Engineer: A phenylalanine juts from a helix at the centre of this site, with methionines and glutamates nearby. The target is an SCP2 domain-containing protein from the Asgard group.

Its sequence: MKQLMIGLQRRNELMSQLQEFFKFLMTQANSKDDLKKALADWVGPYHGKILQVHTEEGDQYMVVRKDKITLHDGVYPSPDVIFKAKAEVLLGIFTGEVPFKNTMKDGSLQVIGNANEADPLANLILQVMMGAM

The starting design, an 83-residue minibinder: MGKMTPEEVEKKIEEAIELAKKSPKEAYALIIKIYEDYKKQIEESGKSTGRSNFLLRYAKFFIRKFKEMAEEDEERKARGEPN

Modelled complex:
Amino acid sequence: MKQLMIGLQRRNELMSQLQEFFKFLMTQANSKDDLKKALADWVGPYHGKILQVHTEEGDQYMVVRKDKITLHDGVYPSPDVIFKAKAEVLLGIFTGEVPFKNTMKDGSLQVIGNANEADPLANLILQVMMGAM
Amino acid sequence: MGKMTPEEVEKKIEEAIELAKKSPKEAYALIIKIYEDYKKQIEESGKSTGRSNFLLRYAKFFIRKFKEMAEEDEERKARGEPN
């Protein structure tokens, strides 16, 4: 089935809102030199890093390379960090409406994998929002 | 009713972002108007999309940011700090 596609009819607006945010993030990061530098700093000595996102409406992952971000549907076999949350929680974190630390404490966001990468990644994403300035 | 396209809203937000580089207080007033006008338009139409909801969130992010910037400017003026 579409597996998650059946459940996405109602949730598409939140995934679509989240998809619009990811498209925006990708566009901003790929077009601005200072944001590319922030990506490169986060990626560090690696060729790229993978953020896997699981929400109630579906799965997506981002491939973050030193010079670009690409967005993909589905599940990456061995992502560097996994965010599990409701789409609304992720949107709130990424737009600064909800403090990242609170969502981890109350369990509304689960972070799996390299936990030391999660806070810098959340800050990087917020920096992309601010870098539109 | 007079309506804005998503592209026009995005352009207005970008204009407010540019204004904030010189005048956070004016940008704050402008971004609030953009947000409220578009929100009212969506509410009156009864139809929203992922894109319209994202643009409202995007504008709201800058409402918070421009408020902080304007408050910092006012605090500097109140303390008499130059530049």
């Amino acid at each position: 089935m579409k597996q998650l596609m059946i459940g996405l009819q109602r949730r598409n607006e939140l995934m679509s809102q989240l998809q619009e945010f990811f498209k925006f993030l990708m566009t901003q990061a790929n077009s601005k030199d200072d944001l590319k530098k922030a990506l490169a700093d986060w990626v560090g000595p690696y060729h790229g890093k993978i953020l896997q996102v699981h929400t109630e409406e579906g799965d997506q992952y981002m491939v973050v390379r030193k010079d670009k971000i690409t967005l993909h549907d589905g599940v990456y076999p061995s992502p560097d960090v996994i965010f599990k949350a409701k789409a609304e929680v992720l949107l709130g974190i990424f737009t600064g409406e909800v403090p990242f630390k609170n969502t981890m404490k109350d369990g509304s966001l689960q972070v799996i994998g390299n936990a030391n990468e999660a806070d810098p990644l959340a800050n990087l994403i917020l920096q992309v929002m601010m870098g539109a300035m | 009713m007079g309506k804005m396209t998503p592209e026009e809203v995005e352009k207005k937000i970008e204009e407010a972002i540019e204004l904030a580089k010189k005048s956070p207080k004016e940008a704050y007033a402008l971004i609030i108007k953009i947000y409220e006008d578009y929100k009212k338009q969506i509410e009156e139409s009864g139809k929203s999309t992922g894109r319209s909801n994202f643009l409202l969130r995007y504008a709201k992010f800058f409402i918070r940011k421009f408020k902080e910037m304007a408050e910092e400017d006012e605090e500097r003026k109140a303390r008499g700090e130059p530049n």

Analyst: Every structure and binding change here is computed from modelled interfaces, not measured. The binder meets the target mainly through its third helix, which lies across that phenylalanine, Phe24.

Engineer: The first variant changes glycine 50 to serine and phenylalanine 66 to isoleucine, both in that helix. Gly50 grazes the target's Ser16, Gln17 and Glu20, and Phe66 rests on its Met133. Is this predicted to be a poorer binder than the start?

Analyst: Yes, far poorer, with no reliable placement on the target. Serine may crowd a close approach, but either mutation could be responsible.

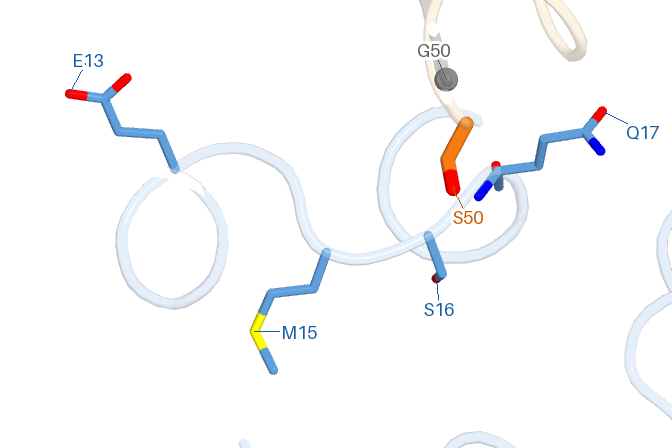
Glycine 50 to serine near the target's Met15, Ser16 and Gln17, with the old residue gray, the new one orange and the target's residues blue. Only one of the repeated predictions is pictured each time, with dashes for its possible hydrogen bonds; the text counts only contacts that most of the models share.

Engineer: Next come threonine 49 to lysine and phenylalanine 61 to tyrosine. Thr49, in a loop, has no steady contact, while Phe61, in the third helix, sits against the target's Thr95, Met129 and Met130. What is the expected affinity change?

Analyst: A large decrease, and the pose becomes uncertain. The added hydroxyl may fit badly on so rigid a ring, though the lysine cannot be cleared.

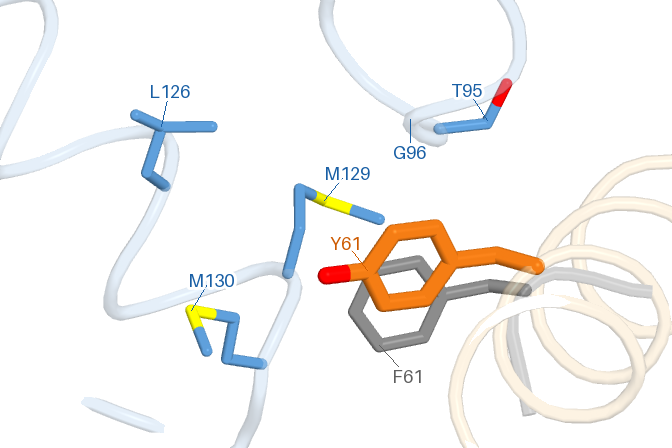
Phenylalanine 61 to tyrosine, beside the target's Thr95, Met129 and Met130.

Engineer: One turn along, Lys65 lies against the target's Met130 and Met133. With lysine 65 to alanine, is predicted binding tightened or loosened?

Analyst: Seemingly neither. Alanine only brushes Met133, which suggests the lysine's packing adds little. The starting sequence remains the working design.

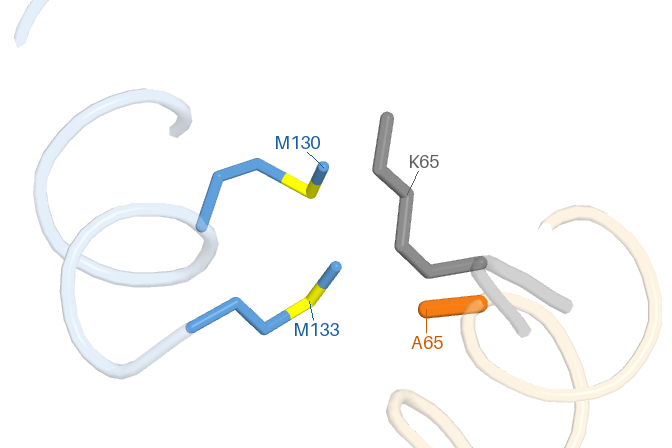
Lysine 65 to alanine, with the target's Met130 and Met133.

Engineer: Glycine 50 to serine returns, beside the target's Ser16, now with glutamate 75 to lysine, further along the helix and without steady contact. How well should this bind?

Analyst: Probably far less well, and the model settles on no pose. Serine is common to both this and the first variant, so it is the likelier cause, perhaps through lack of room.

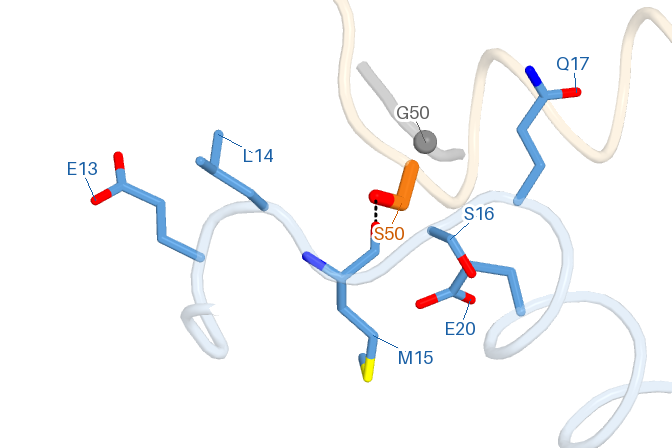
Glycine 50 to serine, near the target's Ser16, Gln17 and Glu20.

Engineer: Arg57, in the third helix, forms salt bridges with the target's Glu88 and Glu97, hydrogen bonds to Gln17, and touches Leu91 and Thr95. In the model, does arginine 57 to tyrosine tighten or loosen the complex?

Analyst: It loosens it greatly, leaving no dependable pose. Neutral tyrosine cannot replace a positive charge between two glutamates, which probably explains the loss.

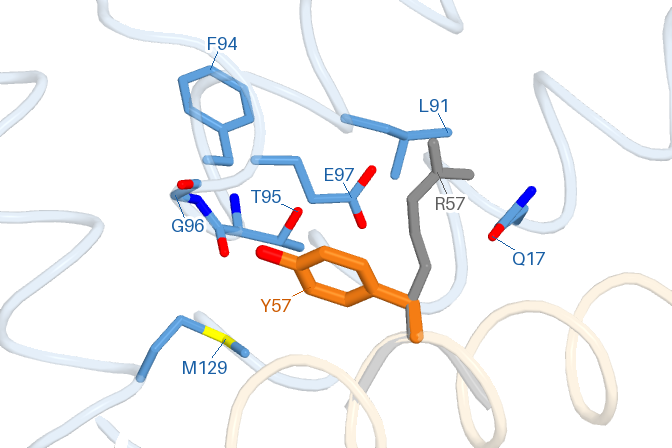
Arginine 57 to tyrosine, overlaid on the earlier pose, with the target's Gln17, Leu91, Thr95 and Glu97.

Engineer: Take phenylalanine 61 to serine with phenylalanine 62 to leucine. The first ring meets the target's Thr95, Met129 and Met130, the second its Met133. Is complex formation favoured or disfavoured?

Analyst: Favoured, in the prediction, so this becomes the working design. Ser61 touches Thr95 and hydrogen bonds to its backbone, while Leu62 meets Met130. The binder's Glu10 reaches the target's Phe24, and its Phe54 reaches Gln17 and Met129, although Arg57 and Arg64 lose hydrogen bonds. Smaller side chains may let the helix settle differently, but the credit cannot be divided.

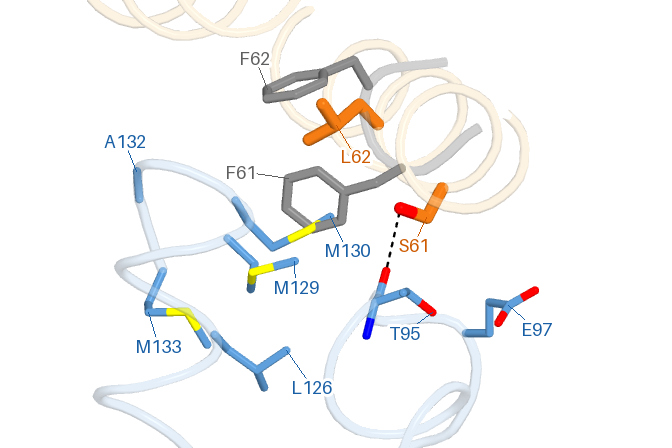
Phenylalanine 61 to serine and phenylalanine 62 to leucine, with the target's Thr95, Met129, Met130 and Met133.

Engineer: Now glutamate 14 to aspartate and serine 61 to methionine. Glu14, in the first helix, forms a salt bridge with the target's Lys32, and Ser61 holds Thr95. Is this a poorer binder than the working design?

Analyst: No, it is predicted to be better, and both mutations carry forward. Asp14 has no steady contact, while Met61 spans the target's Thr95, Met129 and Met130. Among other shifts, the binder's Arg57 regains its bond to Gln17 and its Tyr58 loses one to Met129. Flexible, nonpolar methionine plausibly suits this patch, though its effect is not isolated.

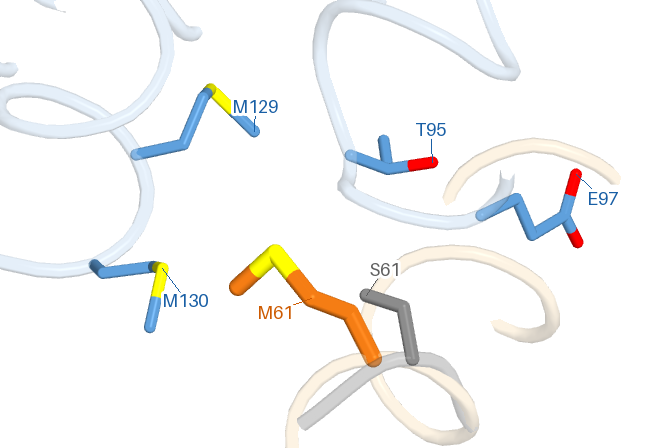
Serine 61 to methionine, against the target's Thr95, Met129 and Met130.

Engineer: On that same patch, what affinity change is expected for methionine 61 to histidine?

Analyst: A decrease. The pose shifts, and histidine hydrogen bonds to the backbone of the target's Thr95, Met129 and Met130, but packs against Thr95 and Gly96 rather than the methionines. The binder's Arg57 also lets go of Gln17. The new bonds apparently do not repay those losses.

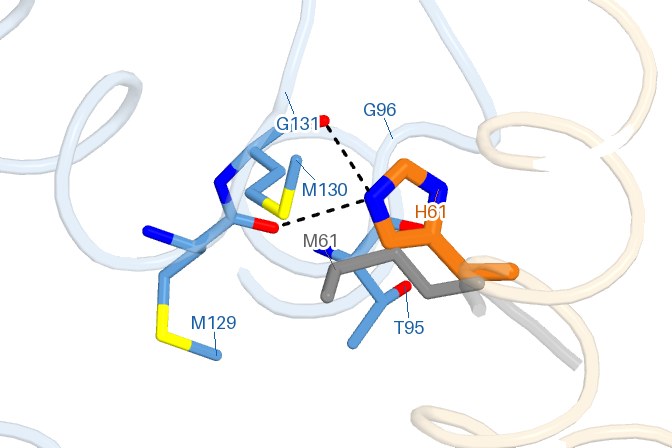
Methionine 61 to histidine, with the target's Thr95, Gly96, Met129 and Met130.

Engineer: The third helix's Phe54 nestles against the target's Glu20, Phe21, Phe24 and Met129, and Arg57 bridges Glu88 and Glu97. With phenylalanine 54 to arginine and arginine 57 to alanine, is modelled binding tightened or loosened?

Analyst: Greatly loosened, by the look of it, with no convincing pose. Putting a charge into an aromatic patch and removing the salt bridges could each be costly.

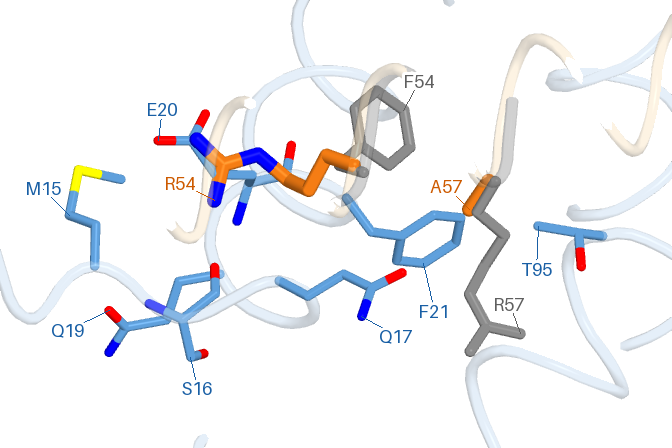
Phenylalanine 54 to arginine and arginine 57 to alanine, overlaid on the earlier pose, with the target's Gln17, Glu20, Phe21 and Thr95.

Engineer: Early in that helix, Arg51 leans on the target's Glu20, while Met61 still covers Thr95, Met129 and Met130. After arginine 51 to leucine and methionine 61 to phenylalanine, how well is it expected to bind?

Analyst: Probably less well. Both replacements keep the same partners, and the binder's Arg64 loses touch with Glu97. The contacts do little to explain the decline.

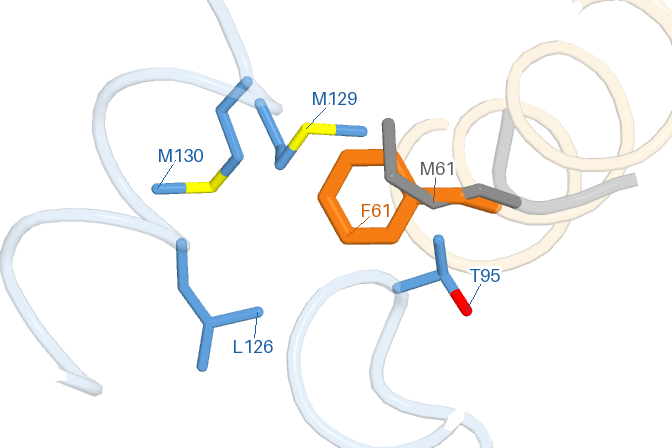
Methionine 61 to phenylalanine, beside the target's Thr95, Met129 and Met130.

Engineer: Gly50 skims the target around Ser16, and Leu62 now rests on its Met133. In the model, does glycine 50 to alanine with leucine 62 to phenylalanine tighten or loosen the complex?

Analyst: It loosens it. Ala50 presses on Ser16, and Phe62 meets Met130 and Met133. Either larger residue might hinder the helix's seating despite the added contact.

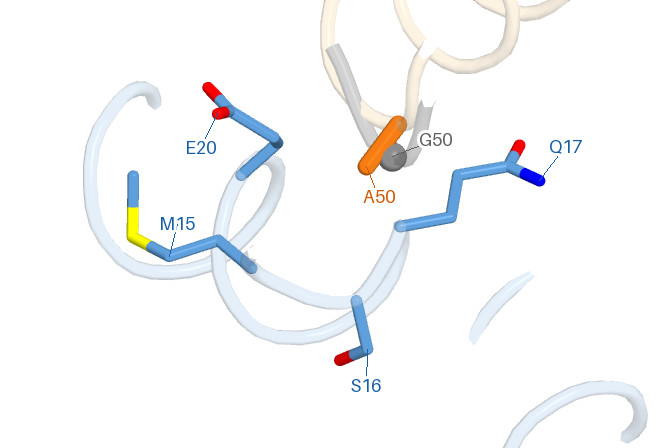
Glycine 50 to alanine, with the target's Met15, Ser16, Gln17 and Glu20.

Engineer: Tyr58, also in the third helix, lies on the target's Phe24 and Met129. Is complex formation favoured or disfavoured by tyrosine 58 to arginine?

Analyst: Favoured, as computed, and the mutation joins the working design. Arginine keeps both contacts and hydrogen bonds to the backbone of Met129. Its long stem probably stands in for the ring while its tip supplies the bond. Elsewhere, the binder's Ile17 and Phe66 leave Met133, and its Arg51 comes near the target's similarly charged Lys23.

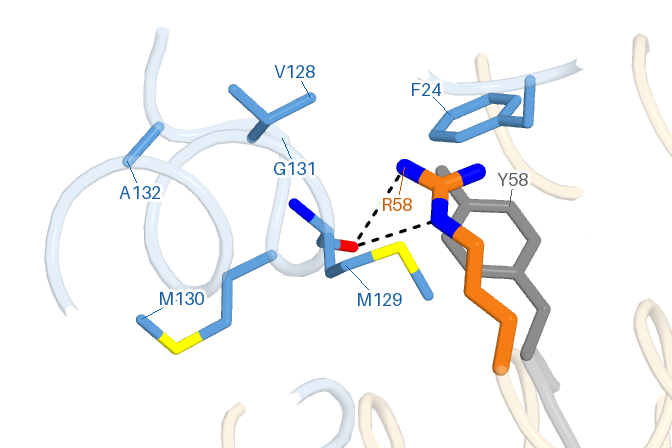
Tyrosine 58 to arginine, with the target's Phe24 and Met129.

Engineer: Gly50 now shares a backbone hydrogen bond with the target's Met15, and Met61 keeps its patch. Is the variant with glycine 50 to threonine and methionine 61 to glutamine a poorer binder?

Analyst: Yes, far poorer by prediction, and it cannot be placed reliably. Branched threonine may obstruct the backbone approach, and glutamine may pack less well than methionine, but the effects are inseparable.

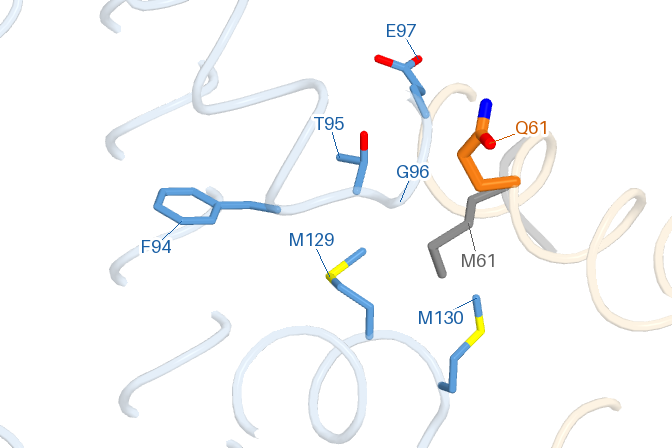
Methionine 61 to glutamine, near the target's Thr95, Met129 and Met130.

Engineer: On the same helix, Asn53 touches the target's Gln17, while Arg58 holds Phe24 and Met129. What is the expected affinity change for asparagine 53 to threonine with arginine 58 to methionine?

Analyst: A large decrease. Both keep their packing partners, but Met58 cannot make the bond to Met129's backbone. That loss may matter, though Thr53, from a family of branched residues less suited to helices, could contribute.

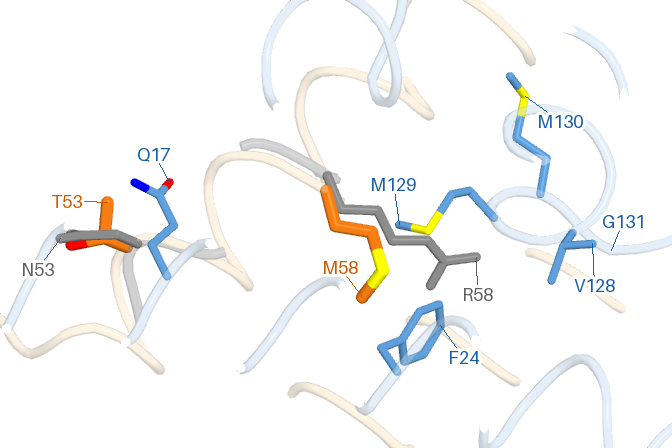
Arginine 58 to methionine and asparagine 53 to threonine, with the target's Gln17, Phe24 and Met129.

Engineer: Consider glycine 50 to alanine, at the bond to the target's Met15, with arginine 76 to lysine, late in the helix and without steady contact. Is predicted binding tightened or loosened?

Analyst: Loosened, by the look of it. Ala50 touches the target's Ser16 and the Met15 bond disappears. Lys76 stays off the interface, so alanine's methyl group is the likelier cause.

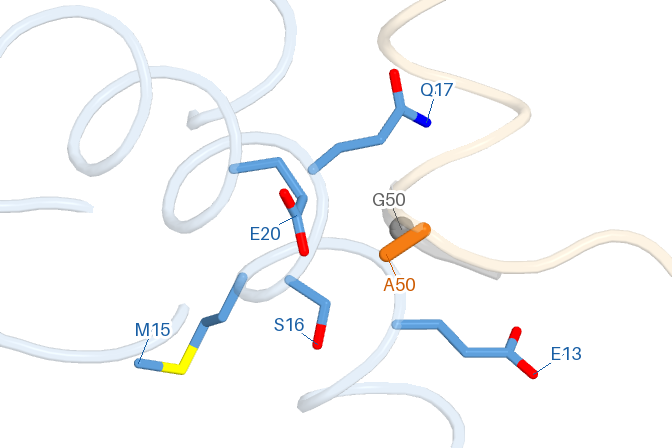
Glycine 50 to alanine, beside the target's Met15 and Ser16.

Engineer: And if glycine 50 to alanine comes with arginine 51 to leucine, at the contacts with the target's Met15 and Glu20, how well should it bind?

Analyst: Probably less well, the model suggests. Leu51 keeps Glu20 and removes the like charge near the target's Lys23, but Ala50 again trades the Met15 bond for contact with Ser16. That cost seems to outweigh any relief.

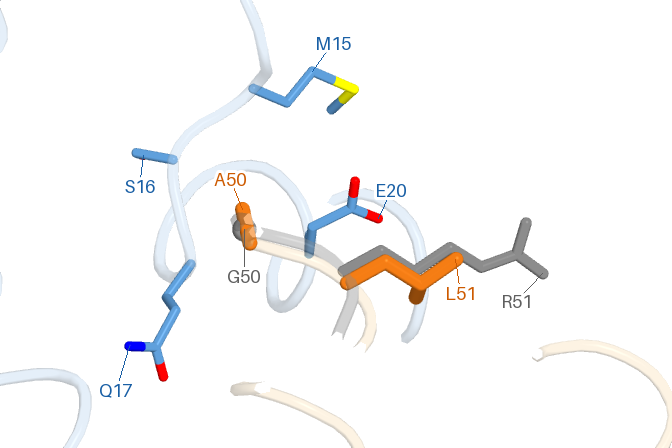
Glycine 50 to alanine and arginine 51 to leucine, with the target's Met15, Ser16 and Glu20.

Engineer: Which design comes out best?

Analyst: The one combining glutamate 14 to aspartate, tyrosine 58 to arginine, phenylalanine 61 to methionine and phenylalanine 62 to leucine. It is predicted to bind far better than the start, with a confidently modelled interface.

Its sequence: MGKMTPEEVEKKIDEAIELAKKSPKEAYALIIKIYEDYKKQIEESGKSTGRSNFLLRRAKMLIRKFKEMAEEDEERKARGEPN

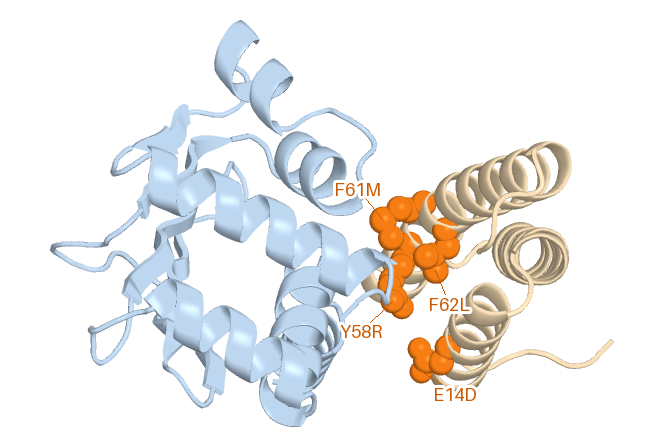
The final complex, target pale blue and binder pale orange, with side chains that differ from the start as orange spheres.

Engineer: What does this target want from a binder?

Analyst: The predictions favour a helix with arginine at 57 between the target's Glu88 and Glu97, and arginine at 58 packing against Phe24 while bonding to Met129's backbone. They support keeping phenylalanine at 54 against the target's Phe21 and Phe24, although it is never changed alone. At 61 they favour flexible, nonpolar methionine over Thr95, Met129 and Met130, with leucine beside it at 62. Lysine at 65 appears dispensable.

They argue against removing the charge at 57, or trading the packing at 61 for histidine's hydrogen bonds. They also favour leaving glycine at 50, close to the target's Met15. Every variant with a side chain there is predicted to bind less well, though each carries a second mutation.